Side-chain replacements in a minibinder for a Flavobacteriaceae carboxypeptidase-like protein

The target, a carboxypeptidase-like protein from Flavobacteriaceae or possibly one domain of it: MRFKTAFFISYFFCIFSVFGQRTLKGKTIDQFLENAIGITIFDKDTIKIGQSDLDGYFEIKLPKETDKLIFAGVGYEWATITVPKECENLEIILFLASTYDFMSPRKVDRLRKKEFEKLPELRSQAFQKGIFETEKPCLIRKFESYKPK

The starting binder, 92 residues long: MEVYLNGKLVLTADKNAKLVKFKKDDIEINIPSDLQTKEVLVRIKYKGKVYKVLLNLDTGEIMALRPDSAIFDKDKQILDIIVKGQTIKIKF

Structure prediction before any mutation:
Amino acid sequence: MRFKTAFFISYFFCIFSVFGQRTLKGKTIDQFLENAIGITIFDKDTIKIGQSDLDGYFEIKLPKETDKLIFAGVGYEWATITVPKECENLEIILFLASTYDFMSPRKVDRLRKKEFEKLPELRSQAFQKGIFETEKPCLIRKFESYKPK
Amino acid sequence: MEVYLNGKLVLTADKNAKLVKFKKDDIEINIPSDLQTKEVLVRIKYKGKVYKVLLNLDTGEIMALRPDSAIFDKDKQILDIIVKGQTIKIKF
């Protein structure tokens, strides 16, 4: 009876993990539509859950309740992505981090926001070139200010 | 950091530099670095094409997009890249 009880607990745990997971896949590129290689994907607790390959592709498994991901890599601005439950394909454009030497924080954010506002056009170009599979993203992404306060 | 192009020293930068840039003729080299993770991305644009080498200086892990060769000597801290006859050497 004790051995059977341990077996049922293990079996139940495996079933719960399968029902509580989702698979997300997608691609990371930069604003020049070149593959963004080796981009690390973190969950909300900053735990690494995946990484993009040489072709910019990734595939990750995460709990279904997870709705926030962070895409990060050397030379790129962080991208915080909200992932609705029915979003299964994440096509991410990362912006190269610039040094804004001798510029005010307000000017830096203004320049960064101008680049961020190009996202719809960049996605359209990536779609037309066959780099992205979709033109309209299912993910949610907002401009993130650098200004400390 | 020292950057050599075709055997000639073209740039010297502080080892703590977050971004190193060099441009001459039809070659452009950008080298962002993260001092905490020890990761370096060498981005090379040559004749309209982009080449990338992602490197961890501590582990020697390397990913190379499109260069003809990318070899890291972890003990000497030297990265050698070949792009269409151009030789880029970086001493960290």

The site lay mostly in target loops, at E34, N35, I37, L54, V74 to Y76 and L96 to T99, with D30, G38, S52 and D53 on strands. The binder faced it mainly with strand residues, setting L54, M63 and L65 around the target's I37, and K52 and R66 opposite acidic side chains. All structures and all verdicts on binding here came from computation, not measurement. Each candidate was made from the working design, the best so far, and compared with it.

The first candidate carried Q86E, on a binder strand where the glutamine had no lasting contact with the target. Predicted binding was essentially unchanged, and the replacement was not kept. The glutamate made no lasting contact either, so the added charge probably lay too far away to matter.

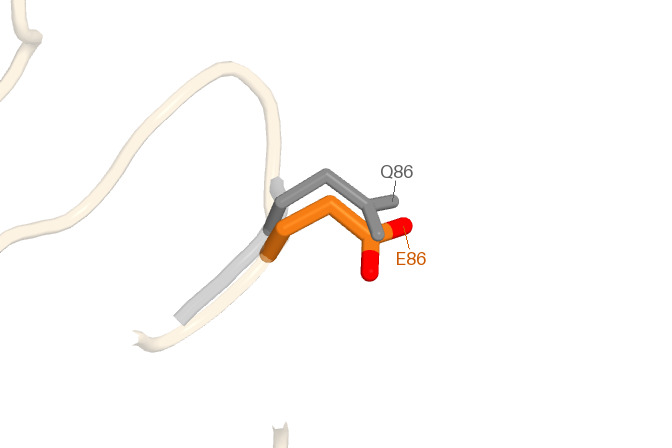
Q86E, with no target residue near enough to draw; close-ups show the old side chain in gray, the new one in orange and target residues in blue. The close-ups each come from a single predicted structure, whose polar contacts are dashed; some don't hold up in repeat predictions, and the text doesn't count them.

The next candidate combined D34E and M63L. The binder's D34 had rested against the target's V74, and M63 had lain across the target's I37, G38, D53 and L54. The pair ranked far worse, and no reliable bound arrangement emerged. A branched leucine may have fitted poorly where flexible methionine had lain, but the longer acid at 34 could also have been responsible.

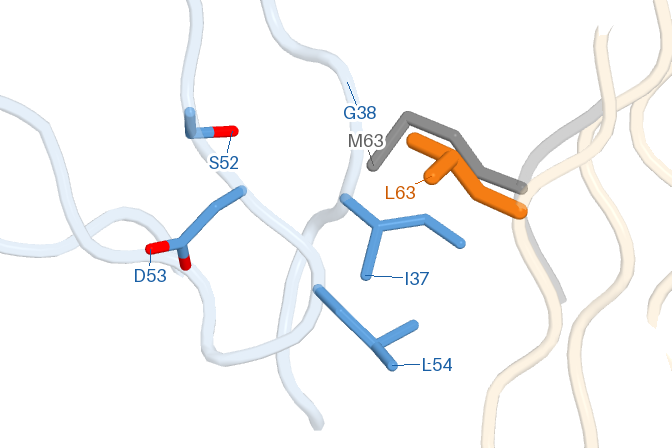
M63L beside target residues I37, G38, S52, D53 and L54.

A64P and R66K were tried together. The binder's A64 had only grazed the target's L54, while R66, in a loop, had formed a salt bridge with the target's E34. The prediction put this candidate about level, and the working design stayed. Proline grazed the same leucine and lysine kept the salt bridge, suggesting that either positive side chain could serve in this setting.

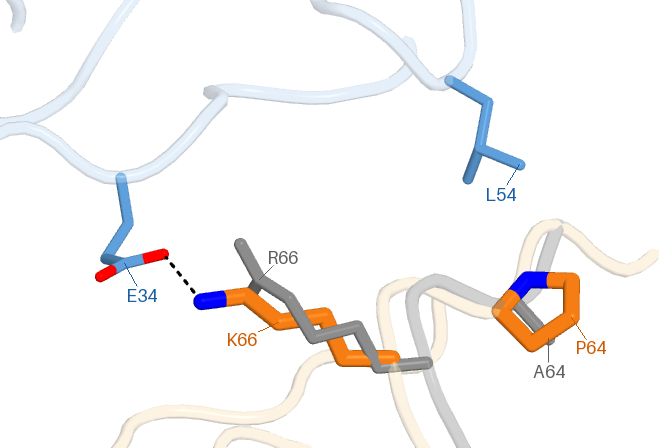
R66K and A64P with target residues E34 and L54.

E39L changed a binder strand residue that had leaned on the target's V74. The modelled interaction got much weaker, with no trustworthy placement of the binder. Leucine might seem a natural partner for valine, so the old contact did not explain the loss. Perhaps this position needed a polar end that could remain in water.

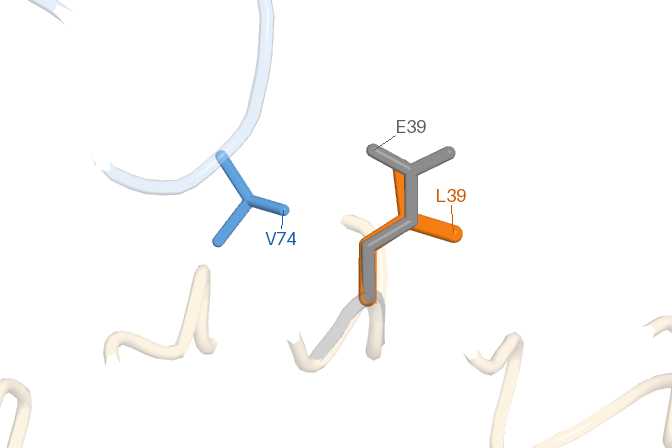
E39L laid onto the earlier design's pose, next to target V74.

Another candidate paired L41Y with R66K, altering the leucine that had sat against the target's Y76 and the arginine that had bridged to its E34. It came out behind in the prediction. The new tyrosine touched the target's V74 and Y76 and hydrogen-bonded to the latter, but K66 had no steady partner, and the binder's R43 paired with E34 instead. The binder also lost the contacts of its L19 with T99 and its L54 with I37, along with the hydrogen bond from K52 to Y76. Since R66K had been tolerated earlier, the bulky ring was the likelier cause, perhaps shifting the whole binder.

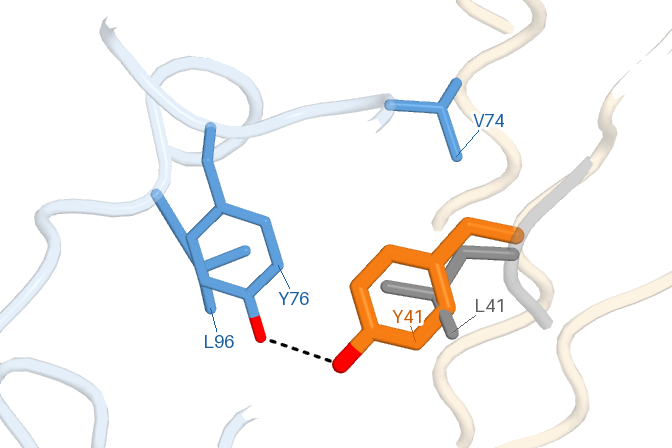
L41Y among target residues V74, Y76 and L96.

L41M and K52L came next. Binder L41 had touched the target's Y76, and K52 had made a salt bridge to the target's D30 and hydrogen bonds to Y76 and the backbone of N35. Predicted binding was far weaker, and the complex could not be modelled with confidence. Leucine can make none of those polar bonds, a plausible cause, although the methionine's share remained unknown.

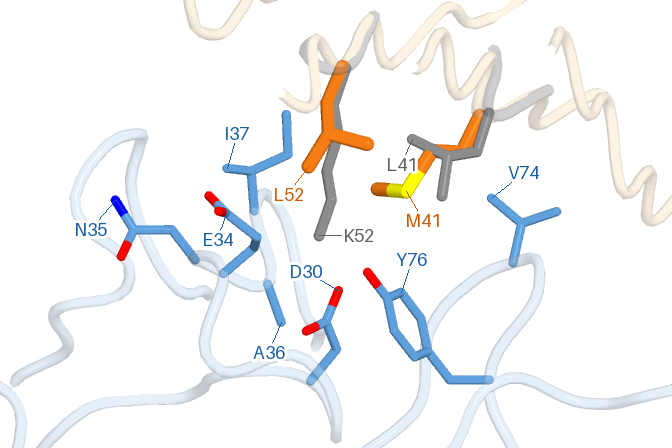
K52L and L41M laid onto the earlier design's pose, near target residues D30, N35, V74 and Y76.

R43A and R66F replaced two binder arginines, one that had just brushed the target's L96 and one that had paired with its E34. This candidate fell far behind in the prediction, with no dependable bound structure. Both arginines had reached E34 in one model or another, so removing them together may have left that acid without a partner. A poor fit of the phenyl ring was also possible.

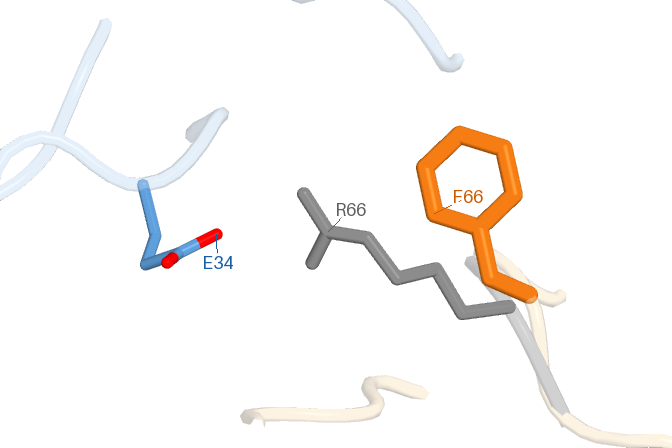
R66F laid onto the earlier design's pose, opposite target E34.

K52R, made alone, exchanged the lysine that had bonded to the target's D30, N35 and Y76 for another positive residue. It ranked worse. Arginine kept the salt bridge and the hydrogen bonds, so the contacts gave no explanation. Its broader tip may have been harder to accommodate.

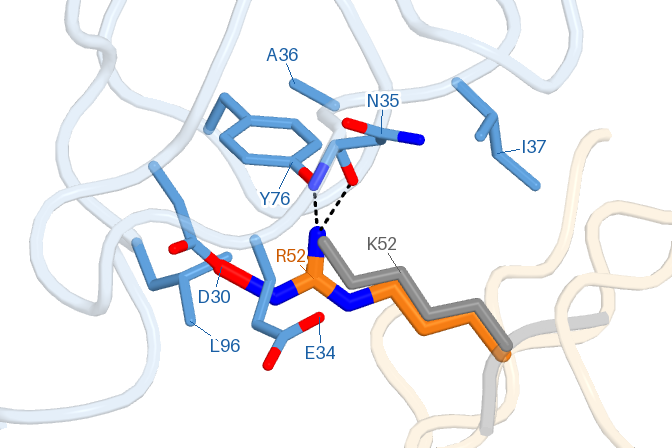
K52R with nearby target residues including D30, N35 and Y76.

K52Y put an aromatic ring in place of the same lysine, between the target's D30, N35 and Y76. The candidate was predicted to bind far more weakly, and its position on the target was uncertain. Tyrosine can donate a hydrogen bond, but its rigid ring probably could not follow the lysine's path to the N35 backbone.

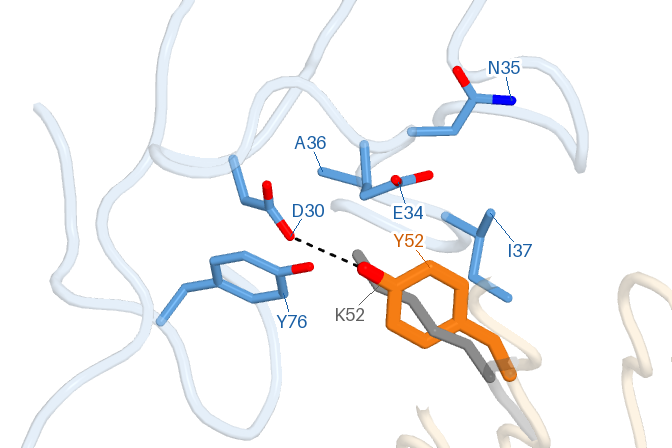
K52Y with nearby target residues including D30, N35 and Y76.

In the following candidate, L54T accompanied R66N. The binder's L54 had covered the target's I37 and G38, and R66 had supplied the salt bridge to E34. The modelled interaction got weaker. Threonine reached I37 but not G38, and asparagine found no steady contact. The binder's R43 again took over E34, while its L19 lost the target's T99. Either the reduced nonpolar cover or the missing charge could have been the cause.

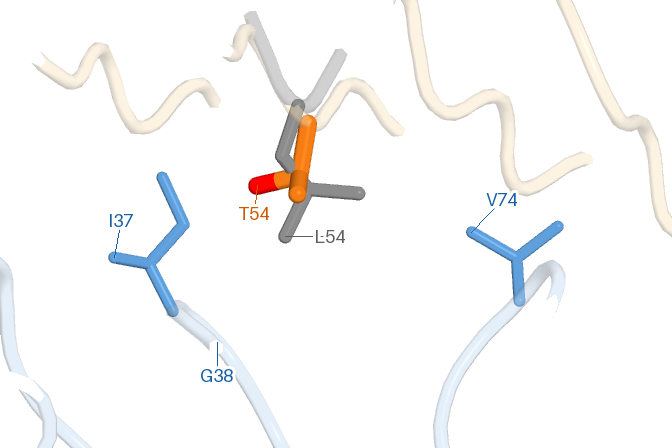
L54T near target residues I37, G38 and V74.

R43M changed only the binder strand arginine that had made glancing contact with the target's L96. Predicted binding was stronger, and this became the working design. Methionine settled properly against L96, probably because it offered a long, flexible side chain without bringing a charge up to a nonpolar surface.

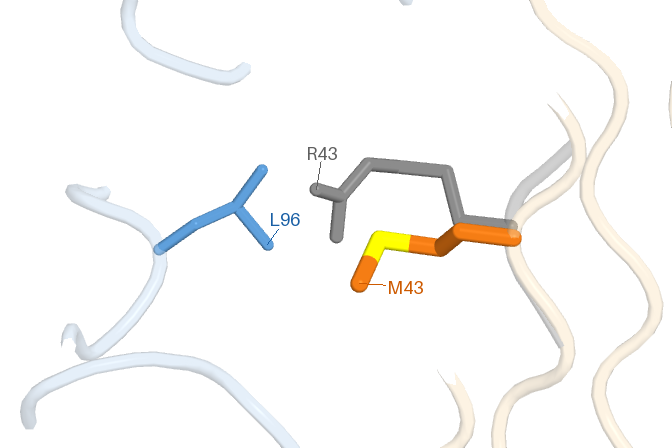
R43M beside target L96.

L65I was then made at a binder leucine that had pressed against the target's I37. It ranked much worse, and no credible bound arrangement was found. The two residues are isomers, so shape was the likely issue: isoleucine branches closer to the backbone and may have crowded its neighbours or failed to reach I37.

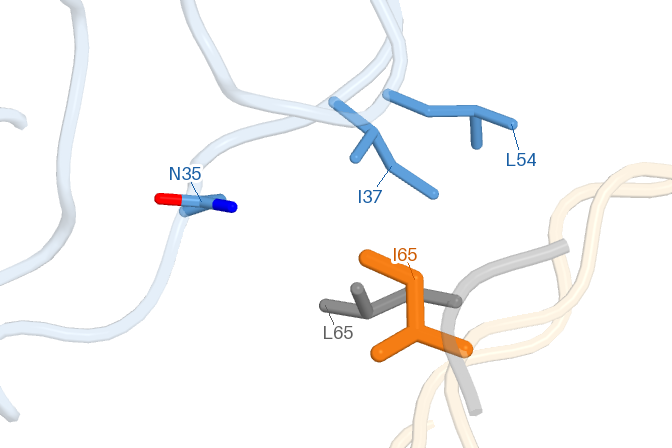
L65I near target residues N35, I37 and L54.

M43E and M63T replaced two binder methionines, the first lying against the target's L96 and the second across its I37, G38, D53 and L54. The modelled interaction became far weaker, leaving the binder's placement unresolved. Glutamate would have returned a charge to the L96 surface, and threonine was probably too short to span the other patch. Their effects could not be separated.

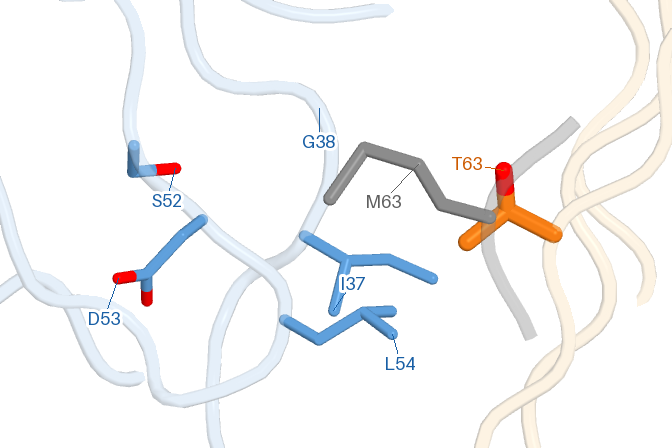
M63T with target residues I37, G38, S52, D53 and L54.

V50K was combined with L54M. The binder's V50 had contacted the target's E34, and its L54 had covered I37 and G38. Predicted binding hardly moved, so neither replacement was carried forward. Methionine preserved the leucine's contacts, consistent with a need for nonpolar reach there. Lysine only skimmed the target's F32 and E34, forming no salt bridge despite the nearby acid.

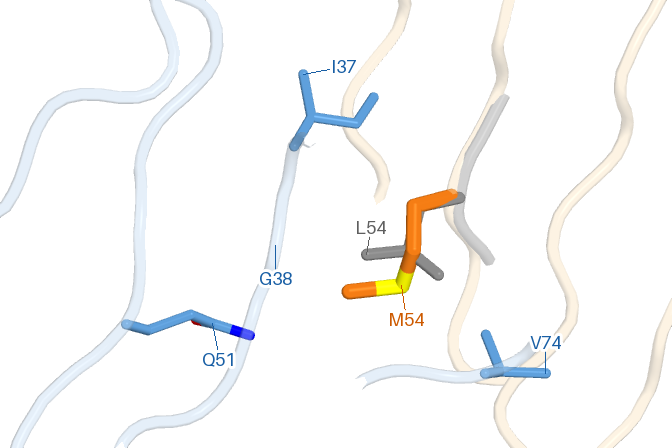
L54M among target residues I37, G38, Q51 and V74.

K52T and R66N together replaced the lysine bonded to the target's D30, N35 and Y76 and the arginine paired with its E34. The candidate came out far behind in the prediction and had no convincing bound structure. Threonine was probably too short to reach the N35 backbone. With methionine now at binder position 43, there was also no arginine there to take over E34.

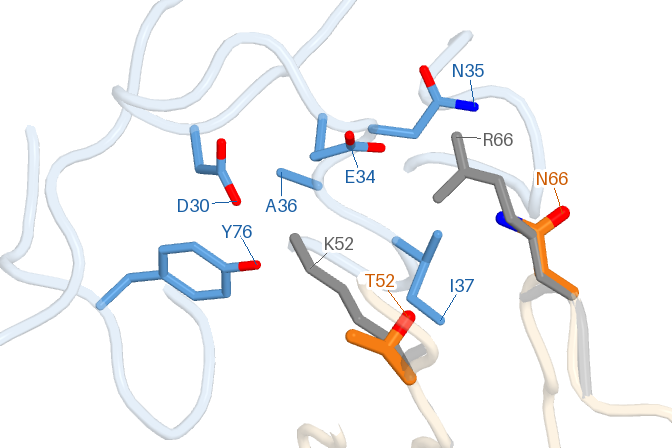
K52T and R66N laid onto the earlier design's pose, near target residues D30, E34, N35 and Y76.

P32W was tried with K52Q. The binder's P32 had rested on the target's G75, and K52 still held its bonds to D30, N35 and Y76. This candidate was predicted to bind more tightly and became the working design. Tryptophan spread over the target's V74, G75 and L96 and hydrogen-bonded to the backbone of A97. Glutamine kept only the bond to the N35 backbone, so the D30 salt bridge was dispensable in this setting. The ring's wider contact was an attractive explanation, but neither replacement was tested alone, and glutamine could have helped or merely been tolerated.

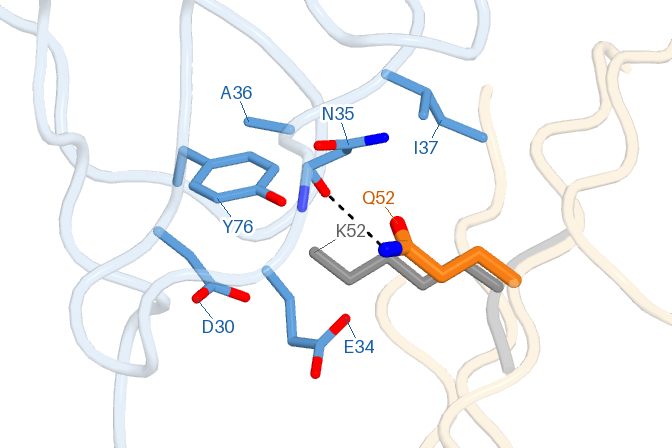
K52Q with nearby target residues including D30, N35 and Y76.

E39D shortened the binder acid that lay against the target's V74 by one methylene group. It came out ahead in the prediction and was kept. Aspartate touched V74 just as glutamate had, so the contacts did not account for the gain. Given the result with leucine, a compact polar side chain seemed to suit this position.

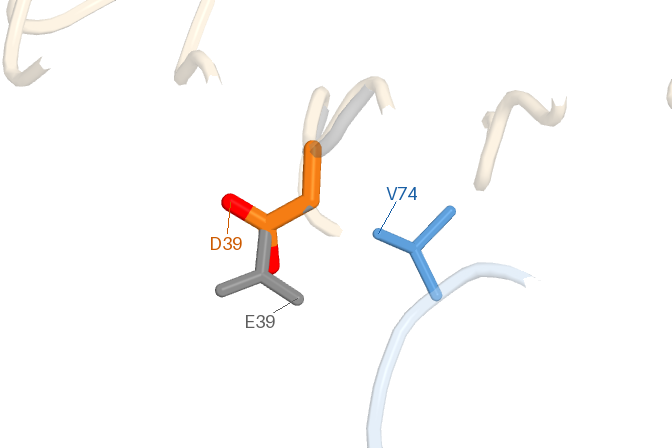
E39D next to target V74.

The best design overall carried P32W, E39D, R43M and K52Q, and ranked far better than the start, with a confidently predicted interface. In this model, W32 lay on the target's G75 and L96 and kept its bond to A97, while the binder's L19 touched both S98 and T99.

The final sequence: MEVYLNGKLVLTADKNAKLVKFKKDDIEINIWSDLQTKDVLVMIKYKGKVYQVLLNLDTGEIMALRPDSAIFDKDKQILDIIVKGQTIKIKF

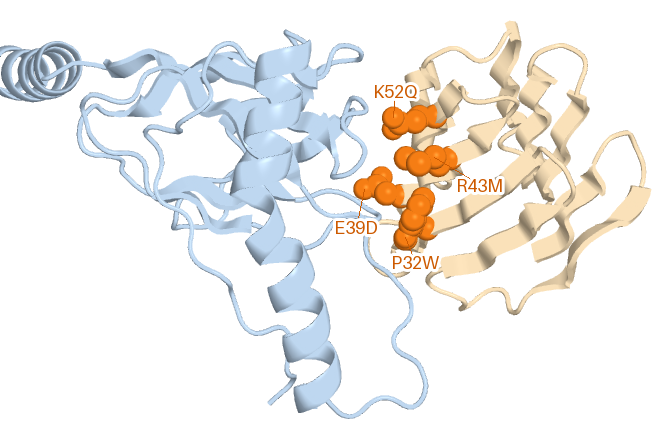
The whole final complex, with the target in pale blue, the binder in pale orange and side chains that differ from the start as orange spheres.

Taken together, the predictions favored nonpolar cover on two parts of the target. Around its I37 and G38, they favored leucine at binder position 65, leucine or methionine at 54, and methionine at 63, although 63 was only changed alongside other positions. Around the target's G75, Y76 and L96, they favored methionine at 43, leucine at 41 and tryptophan at 32, the last supported only in combination with Q52.

Among the polar positions, the predictions favored aspartate at binder position 39 beside the target's V74, where the binder's D34 also remained. Position 52 appeared to need a slender, flexible hydrogen-bond donor, glutamine or lysine, that could reach the target's N35 backbone. A positive residue at 66 suited the target's E34, and every candidate with a neutral one ranked worse, though each carried another replacement.

The clearest replacements to avoid, each predicted to weaken binding on its own, were leucine at 39, arginine or tyrosine at 52, and isoleucine at 65. Evidence from paired replacements also argued for caution with tyrosine at 41, alanine or glutamate at 43, leucine or threonine at 52 or 63, and threonine at 54.